Edits to a minibinder against a DUF5012 domain-containing protein from Bacteroidales

Target sequence: MKKYKYSLIIISALFFLSCEKETEGVSRITYYVDLTLKGNPVEFTALGSSFEDPGWTAIQEGEDVSDDVTVTGSVDTDQVGLYTISYSAANVDGFEKNVSRRVVVYDPTPSSLESGVYKVSKSSNRTSFGTGPGASGSSEFATEPTILIYQVSPGEFYTSDFIGGYYEVGRGYGPDYAMAGHFILNDDLSITHIDSRIPGWGDGLDDVVNGSYTLETETLAFTAQYASSYDFNIIATKQ

Starting binder: MPKTEDEIKREFERAHGFTFDEFLAYIEAETGSSEPDAATIFRYFKAMFGTPPIYLDQLIDALEAA

Predicted complex (target, then binder):
Amino acid sequence: MKKYKYSLIIISALFFLSCEKETEGVSRITYYVDLTLKGNPVEFTALGSSFEDPGWTAIQEGEDVSDDVTVTGSVDTDQVGLYTISYSAANVDGFEKNVSRRVVVYDPTPSSLESGVYKVSKSSNRTSFGTGPGASGSSEFATEPTILIYQVSPGEFYTSDFIGGYYEVGRGYGPDYAMAGHFILNDDLSITHIDSRIPGWGDGLDDVVNGSYTLETETLAFTAQYASSYDFNIIATKQ
Amino acid sequence: MPKTEDEIKREFERAHGFTFDEFLAYIEAETGSSEPDAATIFRYFKAMFGTPPIYLDQLIDALEAA
Repeated sequence: MKKYKYSLIIISALFFLSCEKETEGVSRITYYVDLTLKGNPVEFTALGSSFEDPGWTAIQEGEDVSDDVTVTGSVDTDQVGLYTISYSAANVDGFEKNVSRRVVVYDPTPSSLESGVYKVSKSSNRTSFGTGPGASGSSEFATEPTILIYQVSPGEFYTSDFIGGYYEVGRGYGPDYAMAGHFILNDDLSITHIDSRIPGWGDGLDDVVNGSYTLETETLAFTAQYASSYDFNIIATKQ
Repeated sequence: MPKTEDEIKREFERAHGFTFDEFLAYIEAETGSSEPDAATIFRYFKAMFGTPPIYLDQLIDALEAA
């Protein structure tokens, strides 16, 4: 009874949207701007240094239009954090090409753990404990997602995703499903969880356990425990 | 006690007014696929109901394990 009501409403709305389509686009070729960033998609800058944007190129139908790119966003090099610079270029028909760069401002205090981009090993997995539905899964790490790890104050680090991209990338849920947070690197190279939050669900990890950093391989390994149900066994190596 | 797959499916039905299987059938009608991926299921749920709860991820686990 309730089920047919939702189906009918949604189908009707989509039908009306489809009725406004025409065939004009079939007979016309639209050339989007070819907008490419120079440098890295994530740039690292030490707190107190200057940031120099590596630049970009923009080509429209063989013509250099790089001066027409709109740049928004800024980097405060006096404040540790993660910043976004957005780049936009519209073609003659007003269709935009958009790209972005991330910039990390990190605390450069010497540490055994190097700030940088870390590649999550496809040997990482999620295991579940309990009788609920769940899967042990390493296929979600097959693309070897990258995460950020950087020092925010002496001995304290931020990570963009304690669960190694399992939901954000592996399941394709998107950026709100990364478990960002902070940890301490201890003198014995173990780690201590401070806080974490996954915006899409609004909670954080139960804990991070068995964490260790291996200097020789520049590899951080740990278990992120979530929802009283999952262990995310993460292995991440500096790029 | 951890919740079973059946308990989670009943929670889905109570919360939304149709079963998870009926939700998958709706997605199939919209996309032409009888095996939508996790991202598609999540996207459709967000569009219809807002923020997906963790139990949707657990139902997707069960679906992909089958």

All structures and outcomes described here are computed, and none has been confirmed by experiment.

1. The first variant makes the edits A39L+D57Y in the starting binder, which serves as the parent until a variant improves on it. Binder A39, in helix 3, shares a backbone hydrogen bond with target R171 and rests against G172. Binder D57, in helix 4, forms salt bridges with target R126 and R171, hydrogen-bonds to Y167 and Y173, and lies against both tyrosines and W201. Relative to the parent, predicted affinity is sharply lowered. The variant cannot be placed reliably on the target. Losing a carboxylate with so many partners is a plausible cause, though leucine may also crowd the close backbone contact. Both edits are dropped.

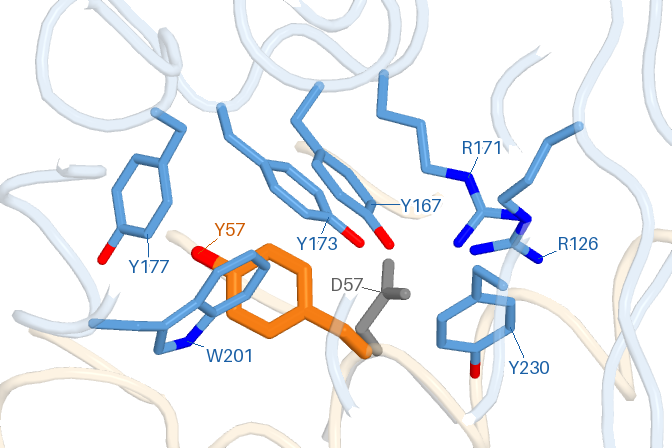
D57Y laid onto the parent's pose among target R126, Y167, R171, Y173 and W201, with the old side chain gray, the new one orange and target residues blue. These views use one predicted model apiece and draw its polar contacts as dashes; the description keeps to bonds found in a majority of the models.

2. In K3N+H16R, the binder loses a loop lysine that grazes target G132 and P133, and a helix 1 histidine with no regular target partner. The pair yields a binder predicted to grip more firmly than the parent. Neither position makes a new contact. Elsewhere, binder D57 gains a backbone hydrogen bond to target R171, I60 meets Y173 and A62 meets P133, while D61 leaves G134 and E64 moves away from the like-charged target E140. The benefit may be indirect and cannot be assigned to either edit. This variant becomes the parent.

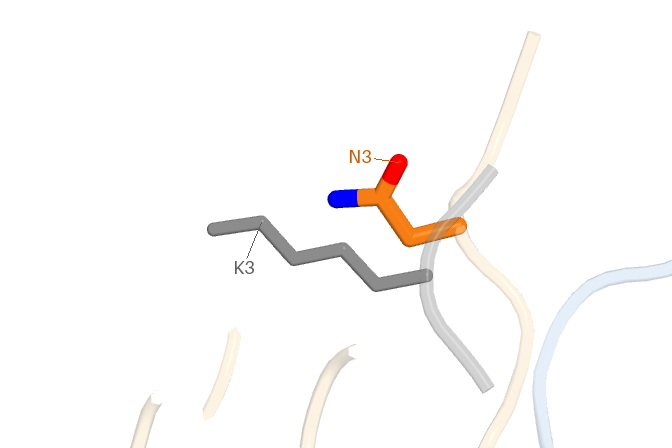
The K3N site, with no target residue close enough to draw.

3. F42Q+A62Q alters two nonpolar contacts. Binder F42, in helix 3, sits against the rings of target Y173, Y177 and W201, and A62, in helix 4, touches target P133. In the prediction, these edits seem to hurt binding badly. Q42 keeps only Y173, and Q62 merely brushes P133. Binder I8 also loses P133, and D57 and I60 lose their packing against Y173. A polar amide is probably a poor substitute for a ring in an aromatic cluster, although either edit could contribute. The parent stays.

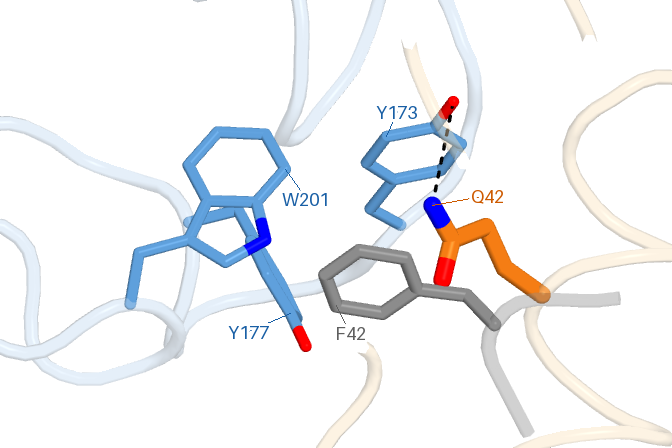
F42Q beside target Y173, Y177 and W201.

4. Consider A29Q, at a helix 2 position where the binder makes no lasting contact with the target. Predicted affinity is neither raised nor lowered. Glutamine finds no partner either, which presumably explains the tolerance. The edit is not kept.

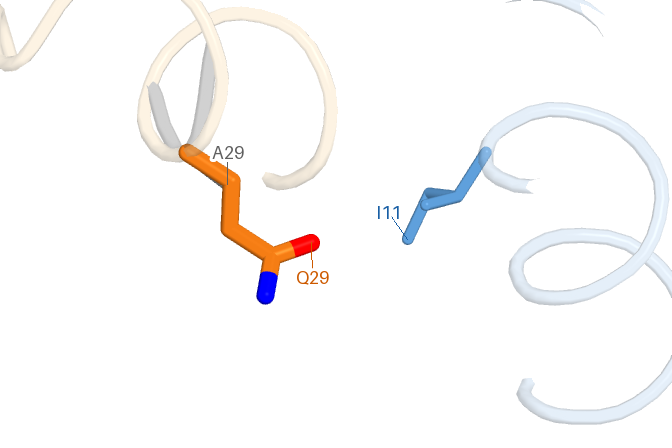
A29Q near target I11, with the parent laid onto the variant's pose.

5. E5L+D57N replaces two acids of the binder. E5, in helix 1, leans on target P133, while D57 holds its network with target R126, R171, Y167, Y173 and W201. The result is a binder predicted to grip far less firmly, and no dependable binding arrangement emerges. Asparagine has nearly the shape of aspartate but cannot form salt bridges, which suggests that the charge matters, though E5L may share the blame. Neither edit is carried forward.

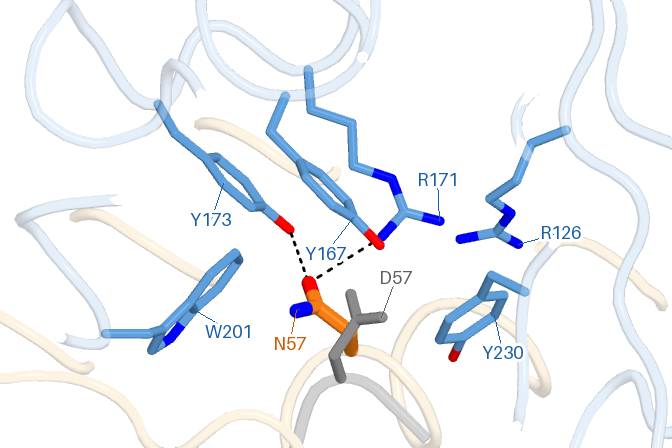
D57N among target R126, Y167, R171, Y173, W201 and Y230.

6. I54R changes a helix 4 residue of the binder that lies against target W201 and Y226. This edit seems to help predicted binding. Arginine retains both contacts and adds a salt bridge to target D203 and a hydrogen bond to Y226. Its long side chain can apparently cover the rings as isoleucine does, while its charged tip reaches polar partners that isoleucine cannot use. The variant is the new parent.

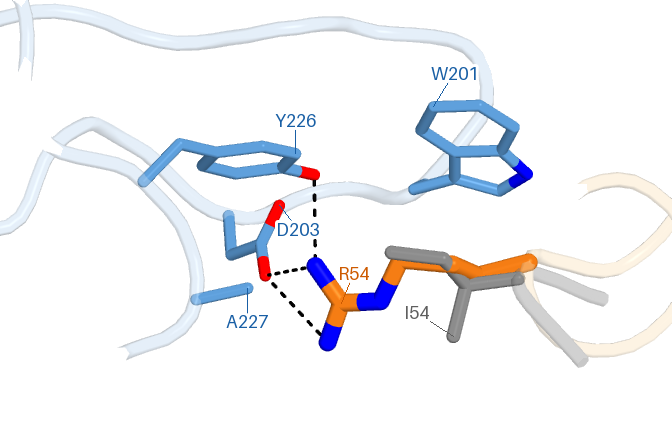
I54R with target W201, D203, Y226 and A227.

7. Consider P2L, in the binder's N-terminal loop, where proline only skims target T131. Computed affinity is essentially level with the parent's. Leucine makes no consistent contact, so the light touch on T131 appears dispensable. The parent is retained.

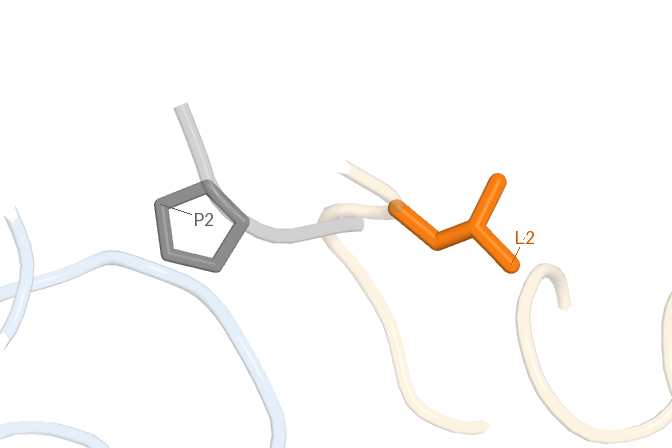
P2L, with the parent laid onto the variant's pose and no target residue near enough to show.

8. P2L+F42V combines that loop edit with replacement of the binder ring that meets target Y173, Y177 and W201. It yields a binder expected to grip less firmly than the parent. L2 has no regular partner, and V42 reaches only Y173. Binder T51 picks up target Y177, but A39 loses both G172 and its hydrogen bond to R171, and R54 no longer lies against Y226. Since P2L alone is neutral, the likely cause is that valine is too short to span the aromatic cluster. Both edits are set aside.

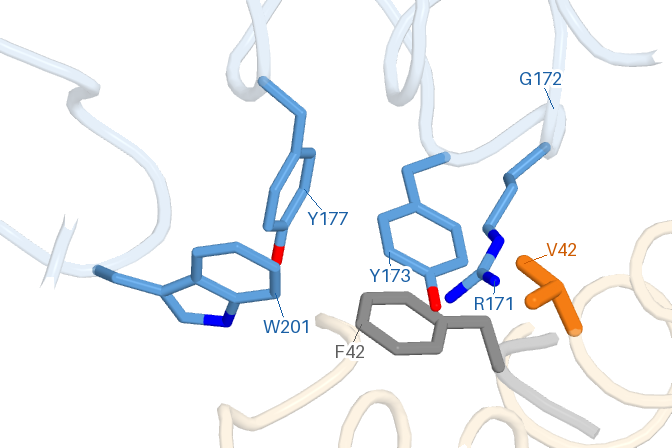
F42V with target R171, G172, Y173, Y177 and W201.

9. P2Y+D57L again alters the binder proline near target T131, together with the aspartate that bridges target R126 and R171. In the model, the pair seems to hurt binding severely, and the complex has no trustworthy geometry. Leucine offers neither charge nor hydrogen bonds to the arginines and tyrosines. All three variants lacking D57 fare very poorly, which points to that residue, although each carries a second edit. The parent is unchanged.

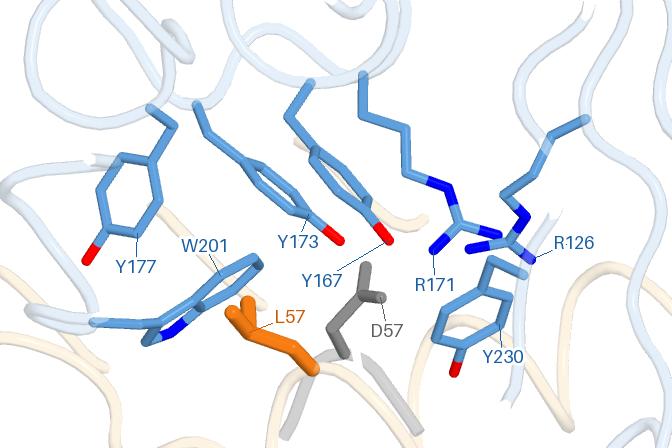
D57L laid onto the parent's pose, among target R126, Y167, R171, Y173 and W201.

10. Consider I60Q+A62G, both in helix 4, where binder I60 contacts target Y173 and A62 contacts P133. Relative to the parent, predicted affinity is lowered. The binder shifts, Q60 lies against target R171 instead of Y173, and G62 scarcely reaches P133. Both edits remove nonpolar surface, and glycine may also loosen the helix, but their effects cannot be separated. Neither is kept.

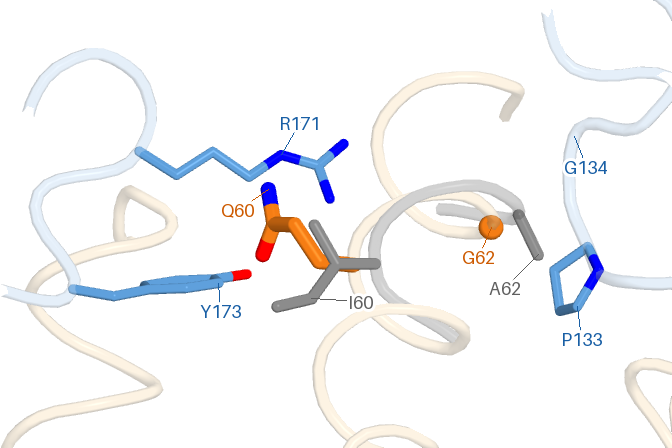
I60Q and A62G with target P133, G134, R171 and Y173.

11. N3K restores the binder's original lysine in place of an asparagine that lightly brushes target T131, G132 and P133. It yields a binder predicted to grip about as firmly as the parent. Lysine makes the same faint contacts. This hints that the gain in variant 2 owes more to H16R, though the background now differs. N3 remains.

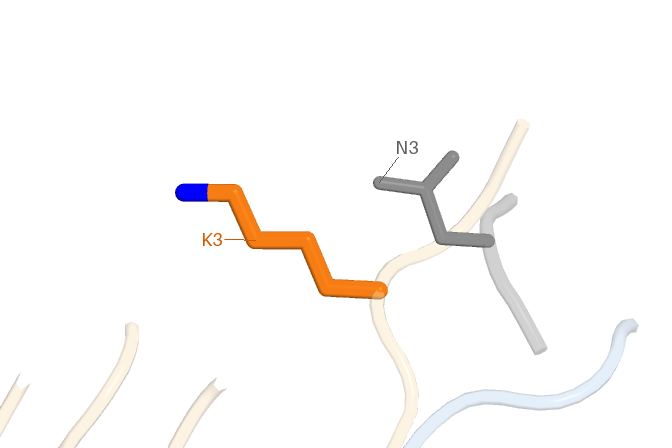
The N3K site, with no target residue within drawing range.

12. F18I+T51N changes two loop residues of the binder. F18 has no persistent target contact, and T51 just reaches target Y177 and G200. Together the edits seem to help predicted binding. The binder settles into a different position, yet neither new residue holds a steady contact with the target. The contacts do not explain the gain, and neither edit can be credited alone. This variant takes over as the parent.

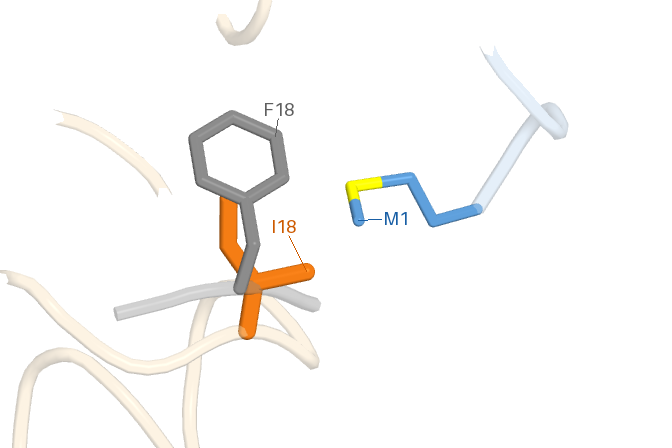
F18I, with target M1 drawn nearby.

13. Consider F42V by itself, where binder F42 still lies against target Y173, Y177 and W201. Predicted affinity is lowered. Valine again keeps only Y173, and the binder moves. Binder P52 gains contacts with target Y173 and Y177, including a backbone hydrogen bond to the latter. However, N3 and A39 lose their backbone hydrogen bonds to G132 and R171, respectively, and A39 leaves G172. The single edit supports the reading of variant 8 and suggests that the ring also helps seat neighboring contacts. F42 stays.

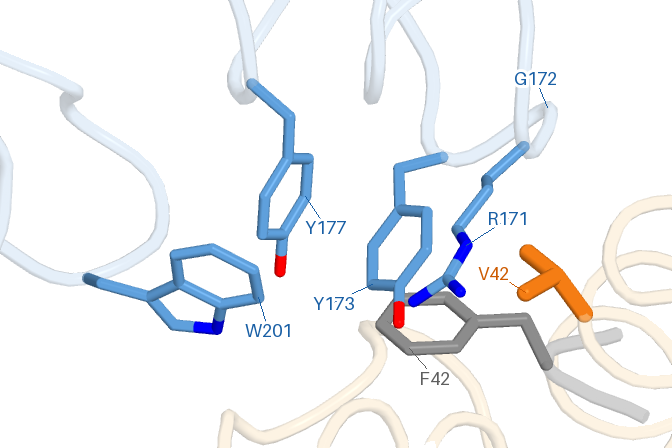
F42V beside target R171, G172, Y173, Y177 and W201.

14. P2L is tried in the current parent, whose P2 has no regular contact with the target. It yields a binder whose modelled grip is about as firm as before. The binder's position shifts, but leucine again finds no partner, consistent with a site outside the working interface. The edit is not adopted.

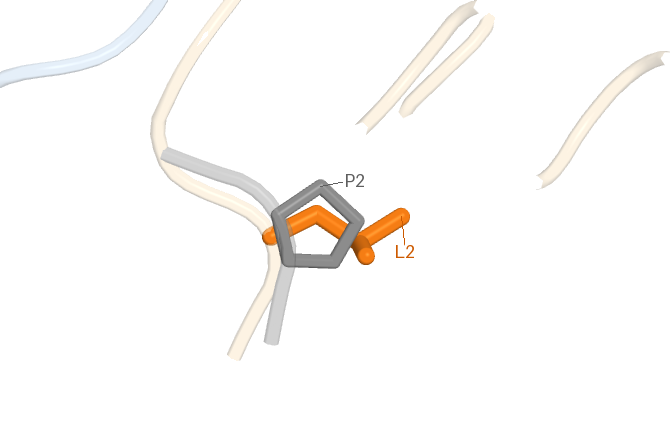
The P2L site, with no target residue close enough to appear.

15. F42R exchanges the binder ring that contacts target Y173, Y177 and W201 for arginine. This seems to hurt predicted binding greatly, and no convincing complex is obtained. Arginine is large, but it is flexible and would bring positive charge toward the arginine-bearing side of the site. As with glutamine and valine, the likely problem is the loss of a broad nonpolar ring. The edit is rejected.

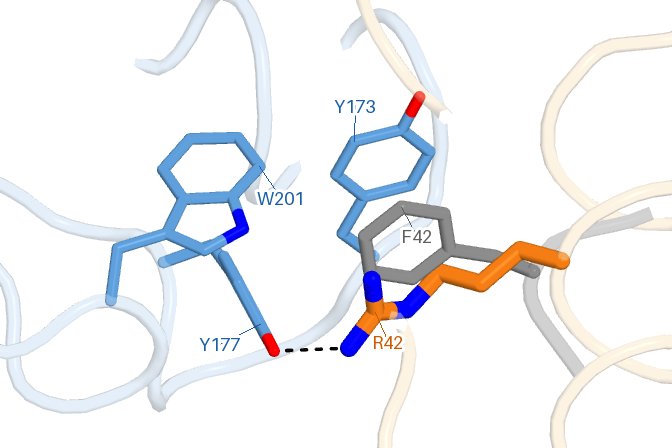
F42R with target Y173, Y177 and W201.

The best design overall is variant 12, which carries K3N+H16R+F18I+T51N+I54R. It is predicted to bind far better than the starting binder, and its interface is modelled with confidence.

Final binder: MPNTEDEIKREFERARGITFDEFLAYIEAETGSSEPDAATIFRYFKAMFGNPPRYLDQLIDALEAA

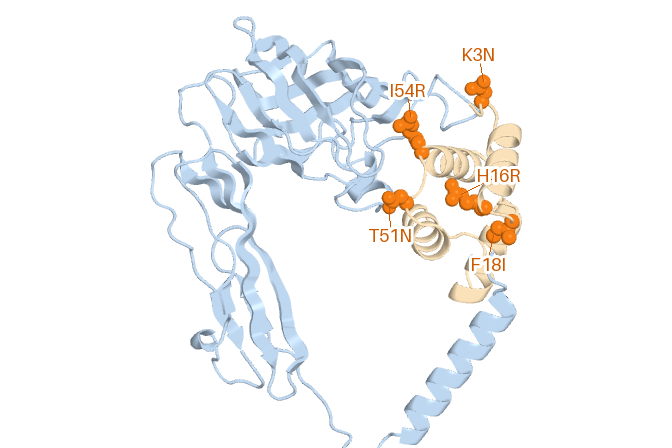
The final complex, with the target pale blue, the binder pale orange and the side chains that differ from the start as orange spheres.

The predictions favor a binder that brings acids to target R126 and R171 and nonpolar surface to the neighboring aromatic residues. Aspartate at binder position 57 is central, bridging both arginines and hydrogen-bonding to Y167 and Y173, with binder D61 and E64 adding salt bridges. Position 42 favors phenylalanine against target Y173, Y177 and W201. Position 54 favors arginine over isoleucine, probably because it covers target W201 and Y226 while also reaching D203.

Around this core, the favored design keeps small residues at binder positions 38 and 39, close to target R171, and isoleucine at 60 against Y173. It also has backbone hydrogen bonds from binder N3, A39 and P52 to target G132, R171 and W201, respectively. Binder positions 2, 3 and 29 tolerate the single edits tried. The predictions argue against removing the charge at 57, placing a small, polar or charged side chain at 42, or giving up the nonpolar side chains at 60 and 62 together.